# Fitting a helical minibinder to a MarR family regulator

The site considered here, on a MarR family transcriptional regulator from Streptococcus, poses a problem of mixed chemistry. Its largely helical surface sets hydrophobic side chains among lysines, arginines and carboxylates, so a binder must cover nonpolar groups without stranding charged ones away from water.

Target sequence: MPKTVQEILDSRLFFAIKKLNRALDKLYEEVFQKVGLSPSQSSILIILEMENGKLHKELAKLLGVTAPTLTKMIEKLVRKGLVEIICEGRTKHVYLTDKGRKLTPQIRQAHAEVRQLFNKAVEYYPENLVDEINKITQQLKFCD

Starting minibinder, 74 residues: GPSGLSPAELQEQLEFLEDFLEESFDYLAWLRRKLAAAPGSDSDRREAIEARIEDTLEMITSARIMIARVRAQM

Modelled complex:
């Protein structure tokens, strides 16, 4: 059964967002490959530099990821010696190590480079773009 | 007809989907170059790139199915 007009139009939004995500992935990967961490893993180190010892659940909420996803990301950082986990009963606190702290200047430089490359390449940027994307995302959380 | 789209609107949808396929193949080629350049010892990076390759291949399949559906209405 062929799809309706509305289903085709809905698919256009889905594919358009995928194309934008791919362009952003390429930009971030080209800059962050020298850091040796993903942009998300790098964000964890910056967050902990600002407020060390954050709860695992707080980090997951800030990053917009599930708890299992954050667990995988943290495990990789622990293996690299960049963070450590300290358990206090049922709570897990994540701490930036000295090795991890030494990497944060390079991470900040990478973010600045991404910003510079983005601003050079992108002529049009609607002022409310991020806000509108977040509004749509929030509405889809209750997709009934 | 089952879609309600005019022939011109169907053609526009087809061109949009074909453009997405072209970009998808370009992105896939870029991912394969990044995978080839990644050191064998960097398993985390290689796994991440491989996952994006798998996702891209799935999206190509989905787009091809949708193209076939649009063409069937033309």
């Amino acid at each position: 059964m062929p799809k309706t007009v509305q289903e085709i139009l809905d698919s256009r939004l889905f594919f358009a967002i995928k194309k934008l995500n791919r362009a952003l992935d390429k930009l971030y990967e080209e800059v962050f490959q020298k850091v040796g961490l993903s942009p998300s893993q790098s964000s964890i180190l910056i967050i902990l530099e600002m407020e060390n010892g954050k709860l695992h659940k707080e980090l997951a909420k800030l990053l917009g990821v599930t708890a299992p996803t954050l667990t995988k990301m943290i495990e990789k950082l622990v293996r690299k010696g960049l963070v450590e986990i300290i358990c206090e009963g049922r709570t897990k606190h994540v701490y930036l190590t000295d090795k991890g702290r030494k990497l944060t200047p390079q991470i900040r430089q990478a973010h600045a480079e991404v910003r510079q490359l983005f601003n050079k390449a992108v002529e049009y940027y609607p002022e409310n773009l991020v806000d509108e994307i977040n509004k749509i995302t929030q509405q889809l959380k209750f997709c009934d | 007809g089952p879609s309600g789209l005019s022939p011109a609107e169907l053609q526009e949808q087809l061109e949009f989907l074909e453009d997405f396929l072209e970009e998808s193949f370009d992105y896939l080629a870029w991912l394969r170059r990044k995978l080839a350049a990644a050191p064998g010892s960097d398993s985390d990076r290689r796994e991440a790139i491989e996952a994006r390759i798998e996702d891209t291949l799935e999206m190509i399949t989905s787009a091809r199915i949708m193209i076939a559906r649009v063409r069937a209405q033309m």

All structures and outcomes are computational predictions, and none is measured. Each candidate is compared with its parent, the best design so far. Residues belong to the binder unless marked as the target's.

## 1. Gln13 to Trp and Glu23 to Asp

In the binder's first helix, Gln13 lies against target Ile8 and Arg12, and Glu23 against target Lys19. The two substitutions give a better predicted binder, which becomes the parent. Trp13 extends its contacts to target Ser11 and Phe15, while Asp23 adds a salt bridge to target Arg22. Broader nonpolar coverage, the new charge pair, or both may be responsible.

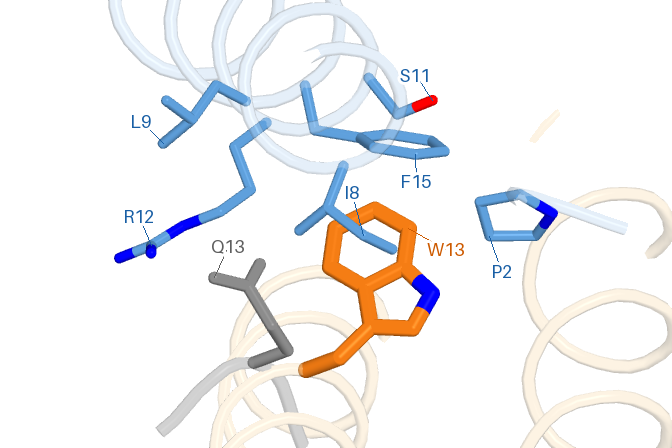
Gln13 to Trp, with the old side chain gray, the new one orange, and target residues including Ile8, Arg12 and Phe15 blue. Here and below, any dashes link polar atoms that lie close in one sampled model; the text goes by what most predictions agree on, which may be fewer bonds.

## 2. Glu12 to Trp and Tyr27 to Arg

Glu12 pairs with target Arg12, while Tyr27 rests on target Arg22 and hydrogen-bonds to target Asp25. Carrying both substitutions, the binder forms a weaker predicted interaction than the parent. Trp12 finds no stable partner. Arg27 pairs with target Asp25 but brings positive charge near target Arg22, so repulsion may compound the loss of the Glu12 bridge.

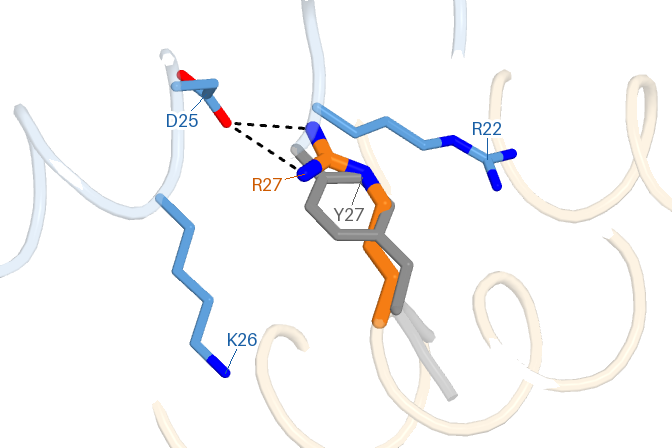
Tyr27 to Arg, beside target Arg22, Asp25 and Lys26.

## 3. Gly4 to Tyr and Asp23 to Trp

Gly4, in a loop, grazes target Lys3, and Asp23 contacts target Lys19 and Arg22. With these substitutions, predicted binding weakens. Tyr4 only brushes target Val5. Trp23 lies on target Lys19 and Ala23 but gives up the salt bridge, which is plausibly the main cost.

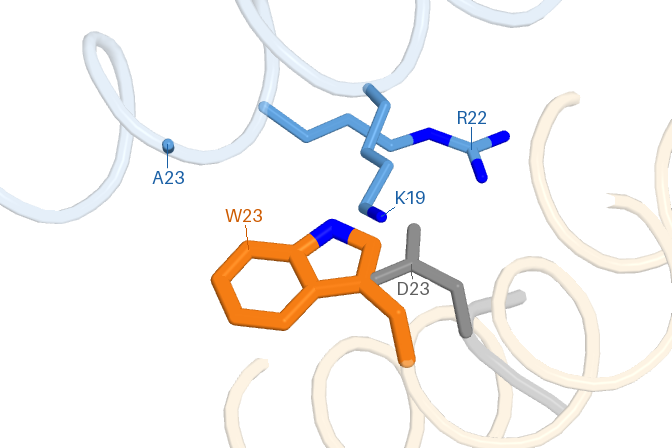
Asp23 to Trp, near target Lys19, Arg22 and Ala23.

## 4. Leu5 to Met and Phe20 to Arg

Loop residue Leu5 touches target Val5 and Ile8, while Phe20 nestles among target Phe15, Lys18, Lys19 and Arg22. When both are changed, the predicted outcome is a steep decline. No reliable pose emerges, so contacts cannot explain it, although an arginine would probably be repelled by those basic neighbours.

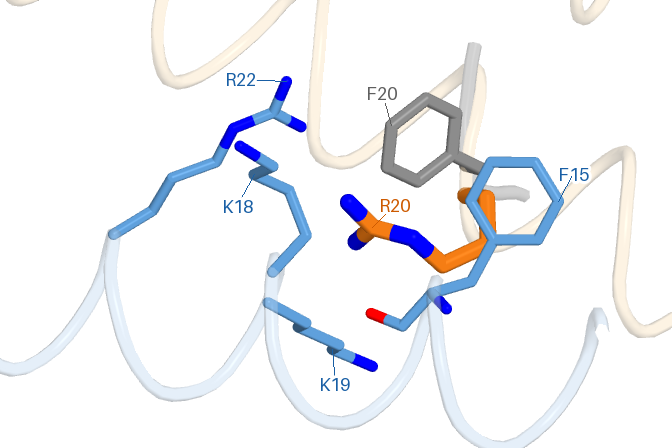
Phe20 to Arg, with target Phe15, Lys18, Lys19 and Arg22.

## 5. Phe16 to Val and Ser24 to Asp

Phe16 leans on target Arg12 and Phe15, and Ser24 hydrogen-bonds to target Arg22. The candidate's modelled grip neither tightens nor loosens appreciably, and the parent stays. Val16 keeps both partners and Asp24 forms a salt bridge with target Arg22, though bridges lost at Asp44 and Asp55 may offset any gain.

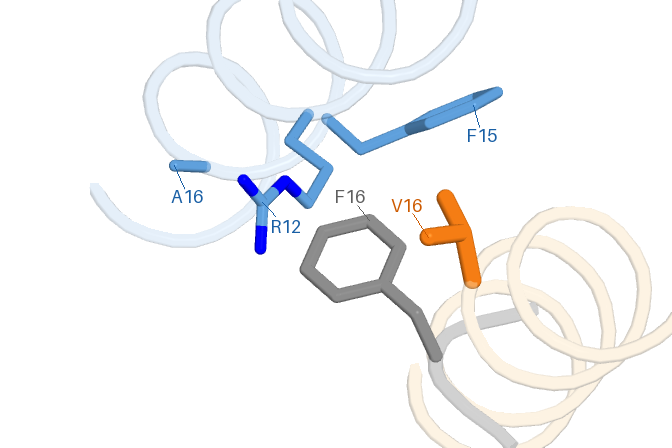
Phe16 to Val, beside target Arg12, Phe15 and Ala16.

## 6. Phe20 to Ala and Met59 to Ile

Phe20 spans target Phe15 and its basic neighbours, while Met59, in the second helix, meets target Phe14 and Phe15. The predicted outcome for engagement is a loss. Ile59 keeps those partners and adds target Lys18, whereas Ala20 reaches only target Phe15, making the missing ring the likelier cause.

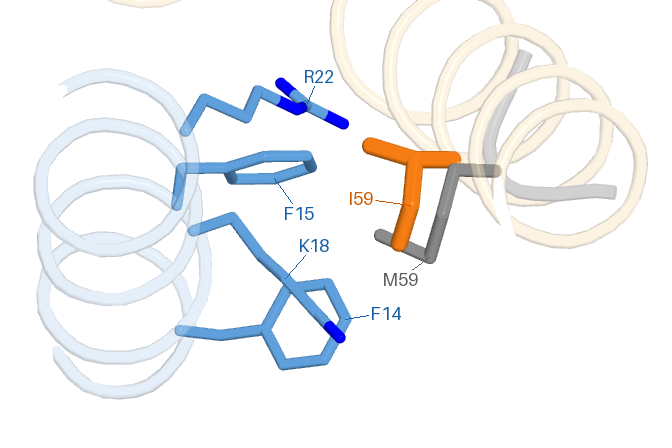
Met59 to Ile, near target Phe14, Phe15 and Lys18.

## 7. Asp44 to Asn and Arg52 to Met

In the second helix, Asp44 forms salt bridges with target Lys76 and Arg79, and Arg52 just reaches target Asp25. Neutralizing both gives a worse predicted binder. Asn44 merely skims target Arg79 and Met52 has no lasting contact, suggesting that the lost charge pairs matter.

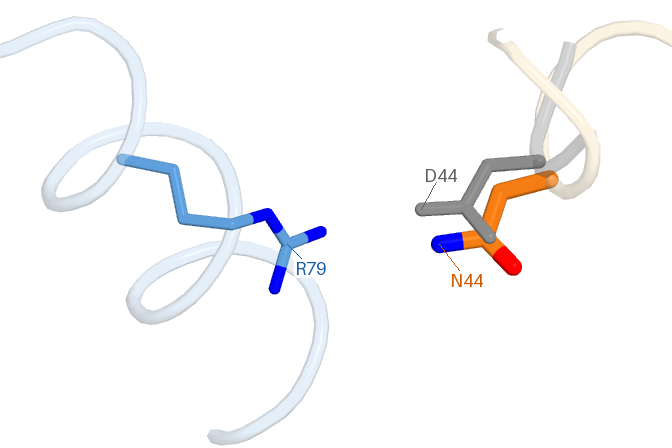
Asp44 to Asn near target Arg79, with the parent overlaid on the new pose.

## 8. Trp30 to Glu and Arg52 to Asp

Trp30 lies across target Lys26 and Glu29 and hydrogen-bonds to target Glu30, while Arg52 grazes target Asp25. Carrying the two acids, the binder is predicted to interact more weakly than the parent. The pose shifts, and neither new residue holds a contact. Lost packing and repulsion from the target's nearby carboxylates could both contribute.

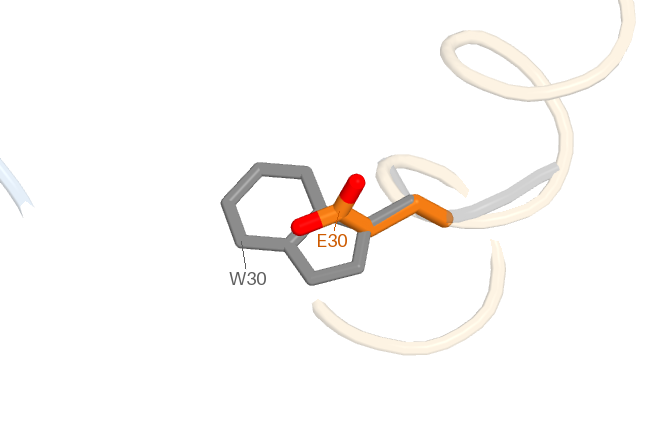
Trp30 to Glu, with the parent overlaid on the new pose and no target residue close enough to draw.

## 9. Asp44 to Leu and Arg45 to Lys

Asp44 pairs with target Lys76 and Arg79, and Arg45 lightly touches target Glu29 and Gln33. With these substitutions, computed binding weakens. Leu44 settles against target Lys72 and Met73, and Lys45 has no steady partner. The new packing, even with fresh charge pairs elsewhere, apparently cannot replace the lost bridges.

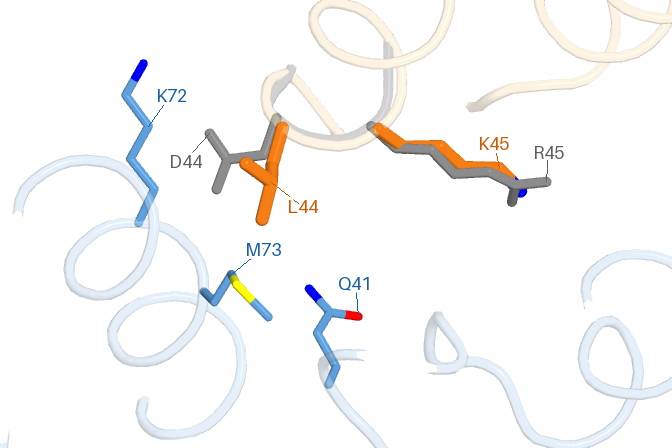
Asp44 to Leu and Arg45 to Lys near target Gln41, Lys72 and Met73, with the parent overlaid on the new pose.

## 10. Ala63 to Val and Arg69 to Gln

Late in the second helix, Ala63 has no steady contact and Arg69 rests on target Met1. When both are changed, the predicted outcome is an improvement, and this candidate becomes the parent. Val63 reaches target Phe15, while Gln69 scarcely meets target Met1. Added hydrophobic packing is the likelier explanation, although neither substitution is tested alone.

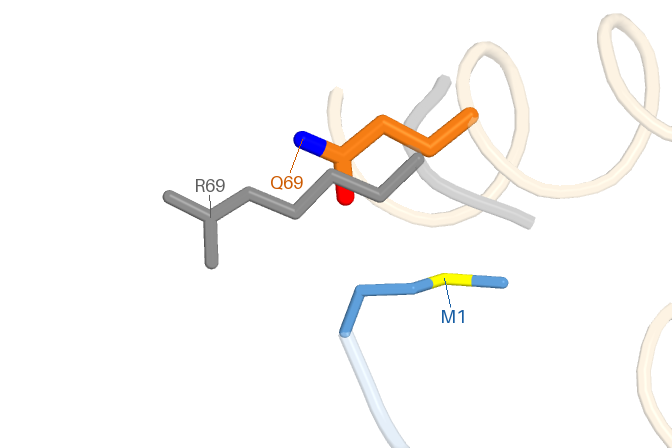
Arg69 to Gln, beside target Met1.

## 11. Phe16 to Val and Tyr27 to Gln

Phe16 contacts target Arg12 and Phe15, and Tyr27 contacts target Arg22 and Asp25. The candidate's predicted grip loosens. Val16 loses target Phe15, and Gln27 lacks the hydrogen bond to target Asp25. Because Val16 is tolerated in candidate 5, suspicion falls on Gln27, though the backgrounds differ.

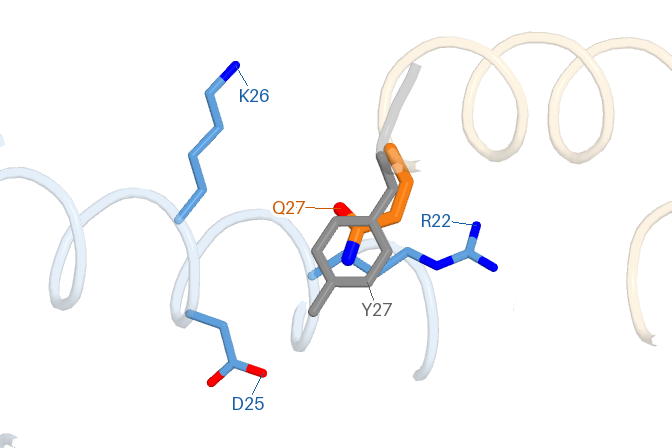
Tyr27 to Gln, with target Arg22, Asp25 and Lys26.

## 12. Phe16 to His and Asp44 to Ala

Phe16 sits against target Arg12 and Phe15, while Asp44 touches target Lys76 and pairs with target Arg79. The computed outcome for engagement is a large loss. His16 keeps both neighbours, but Ala44 only brushes target Lys76. The missing bridge and a more polar ring may each contribute, though the contacts hardly explain so large a fall.

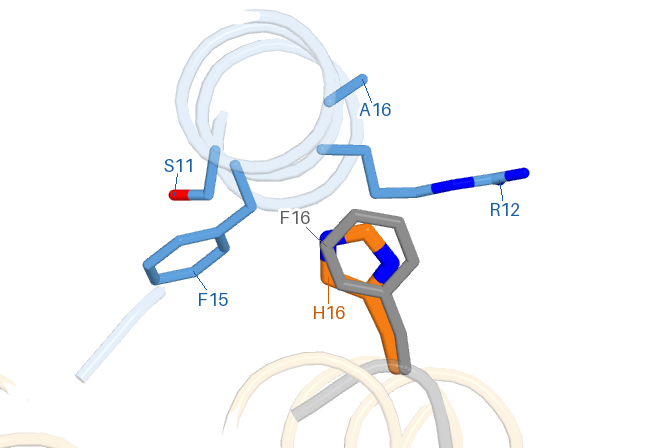
Phe16 to His, near target Arg12 and Phe15.

## 13. Phe20 to Gln and Ser24 to Glu

Phe20 covers target Phe15, Lys18, Lys19 and Arg22, and Ser24 hydrogen-bonds to that arginine. These substitutions give a far worse predicted binder. Gln20 retains only target Phe15. Glu24 pairs with target Arg22, but Asp23 loses its own bridge there, so packing seems to be sacrificed for a mere exchange of charge partners.

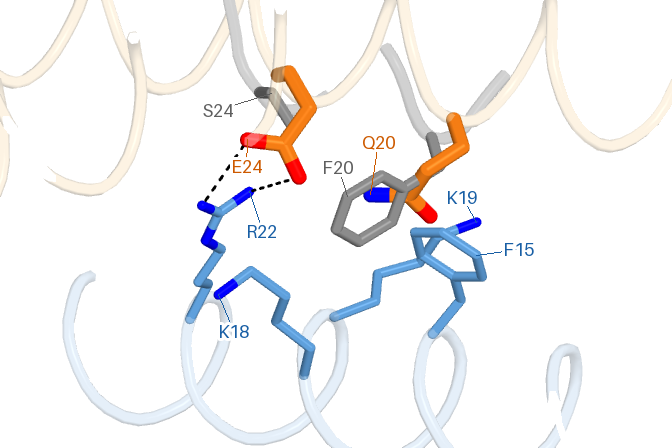
Phe20 to Gln and Ser24 to Glu, among target Phe15, Lys18, Lys19 and Arg22.

## 14. Phe16 to Trp and Tyr27 to Gln

In the parent, Phe16 meets target Arg12 and Phe15, and Tyr27 meets target Arg22 and Asp25. Carrying this pair, the binder forms a weaker modelled interaction. Trp16, despite its size, loses target Phe15, and Gln27 again misses target Asp25. The resemblance to candidate 11 suggests that tyrosine matters, without isolating it.

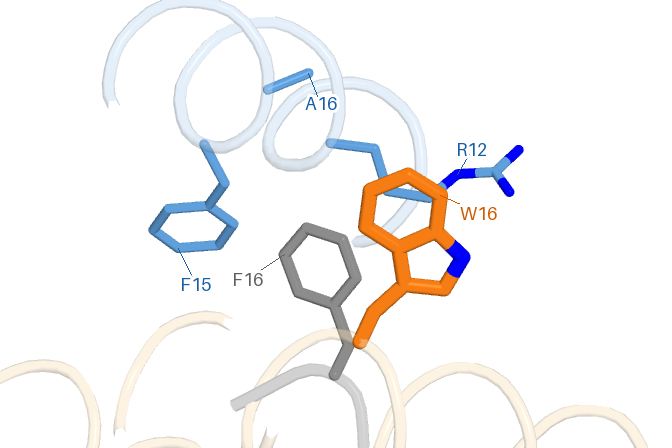
Phe16 to Trp, beside target Arg12, Phe15 and Ala16.

## 15. Asp19 to Trp and Asp23 to Trp

Asp19 and Asp23 form salt bridges with target Lys19 and Arg22, respectively. With both replaced, predicted binding weakens sharply. The pose is too uncertain to assign contacts, but two bulky neutral rings presumably suit this basic stretch poorly.

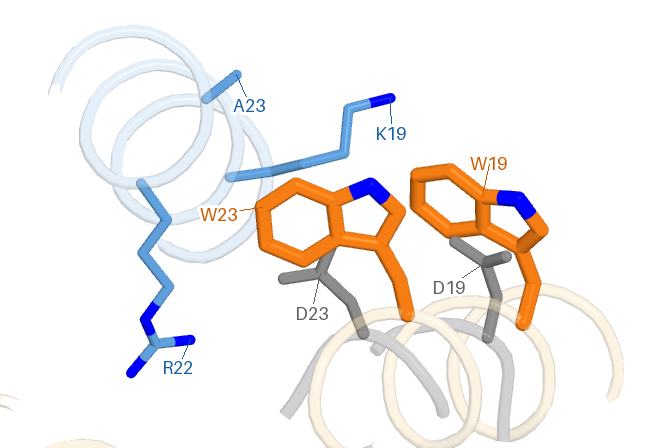
Asp19 to Trp and Asp23 to Trp, with target Lys19, Arg22 and Ala23.

## 16. Arg52 to Lys and Thr56 to Asp

In the current parent, Arg52 pairs with target Asp25, and Thr56 grazes target Arg22. When both are changed, the predicted outcome is an improvement, and the pair is carried forward. Lys52 preserves its salt bridge, while Asp56 adds one to target Arg22. Engaging this arginine from the second helix probably helps, though Lys52 may share the credit.

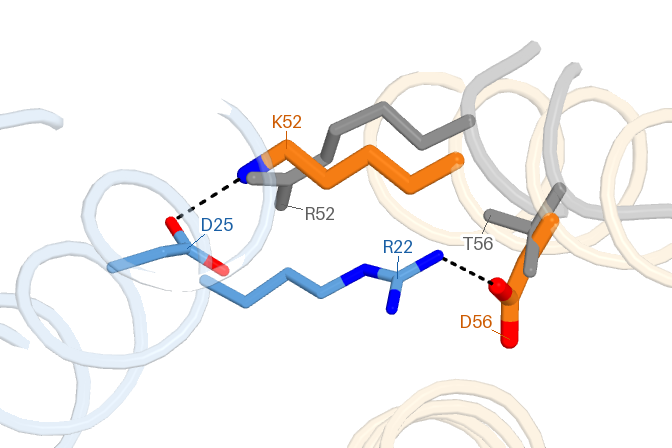
Arg52 to Lys and Thr56 to Asp, near target Arg22 and Asp25.

## 17. Glu12 to Asp and Ser24 to Glu

Glu12 now only skims target Arg12, and Ser24 hydrogen-bonds to target Arg22. The candidate's predicted grip loosens. Asp12 remains peripheral, while Glu24 pairs with target Arg22, which loses contact with Phe20 and Asp23. As in candidate 13, the long glutamate appears to compete for an arginine that is already engaged.

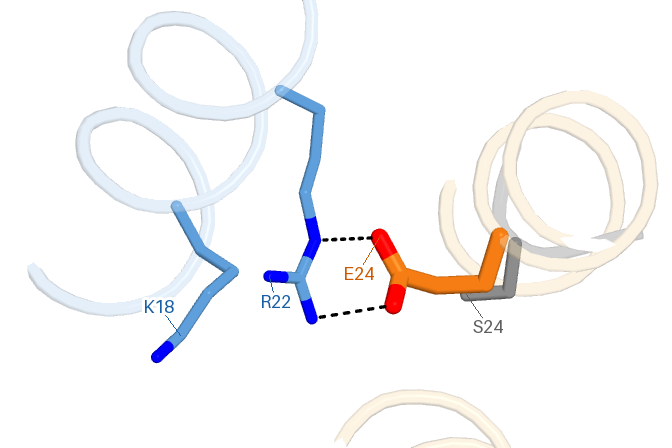
Ser24 to Glu, beside target Lys18 and Arg22.

## The resulting design

The best design is candidate 16, which combines Gln13 to Trp, Glu23 to Asp, Arg52 to Lys, Thr56 to Asp, Ala63 to Val and Arg69 to Gln. It is predicted to bind far better than the starting design, with a confidently modelled interface.

Final sequence: GPSGLSPAELQEWLEFLEDFLEDSFDYLAWLRRKLAAAPGSDSDRREAIEAKIEDDLEMITSVRIMIAQVRAQM

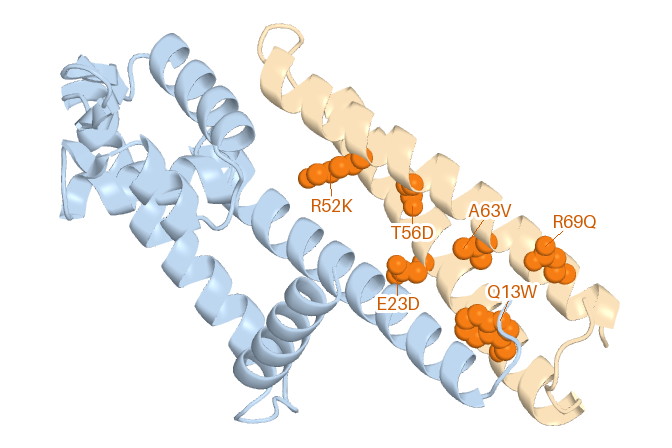
The final complex, with the target pale blue, the binder pale orange, and side chains that differ from the start as orange spheres.

## What the target asks of a binder

The predictions favor a hydrophobic cluster around target Phe15, built from Trp13, Phe16, Leu17, Phe20, Val63 and Met66. Phe20 appears central, since every candidate replacing it fares worse, while position 16 accepts valine in one setting.

They also favor aspartates at 19, 23 and 56 facing target Lys19 and Arg22, a short polar residue at 24, and Asp44 near target Lys76 and Arg79. Where the target turns acidic, at its Asp25, Glu29 and Glu30, the favored partners are the hydrogen-bonding aromatics Tyr27 and Trp30 and the basic Lys34, Arg45 and Lys52.

Because the substitutions come in pairs, these assignments remain inferences. Within that limit, the predictions argue against positive charge beside target Arg22, tryptophan in place of salt-bridging acids, a neutral residue at 44, acids at 30 and 52, and a glutamate at 24 that displaces existing contacts.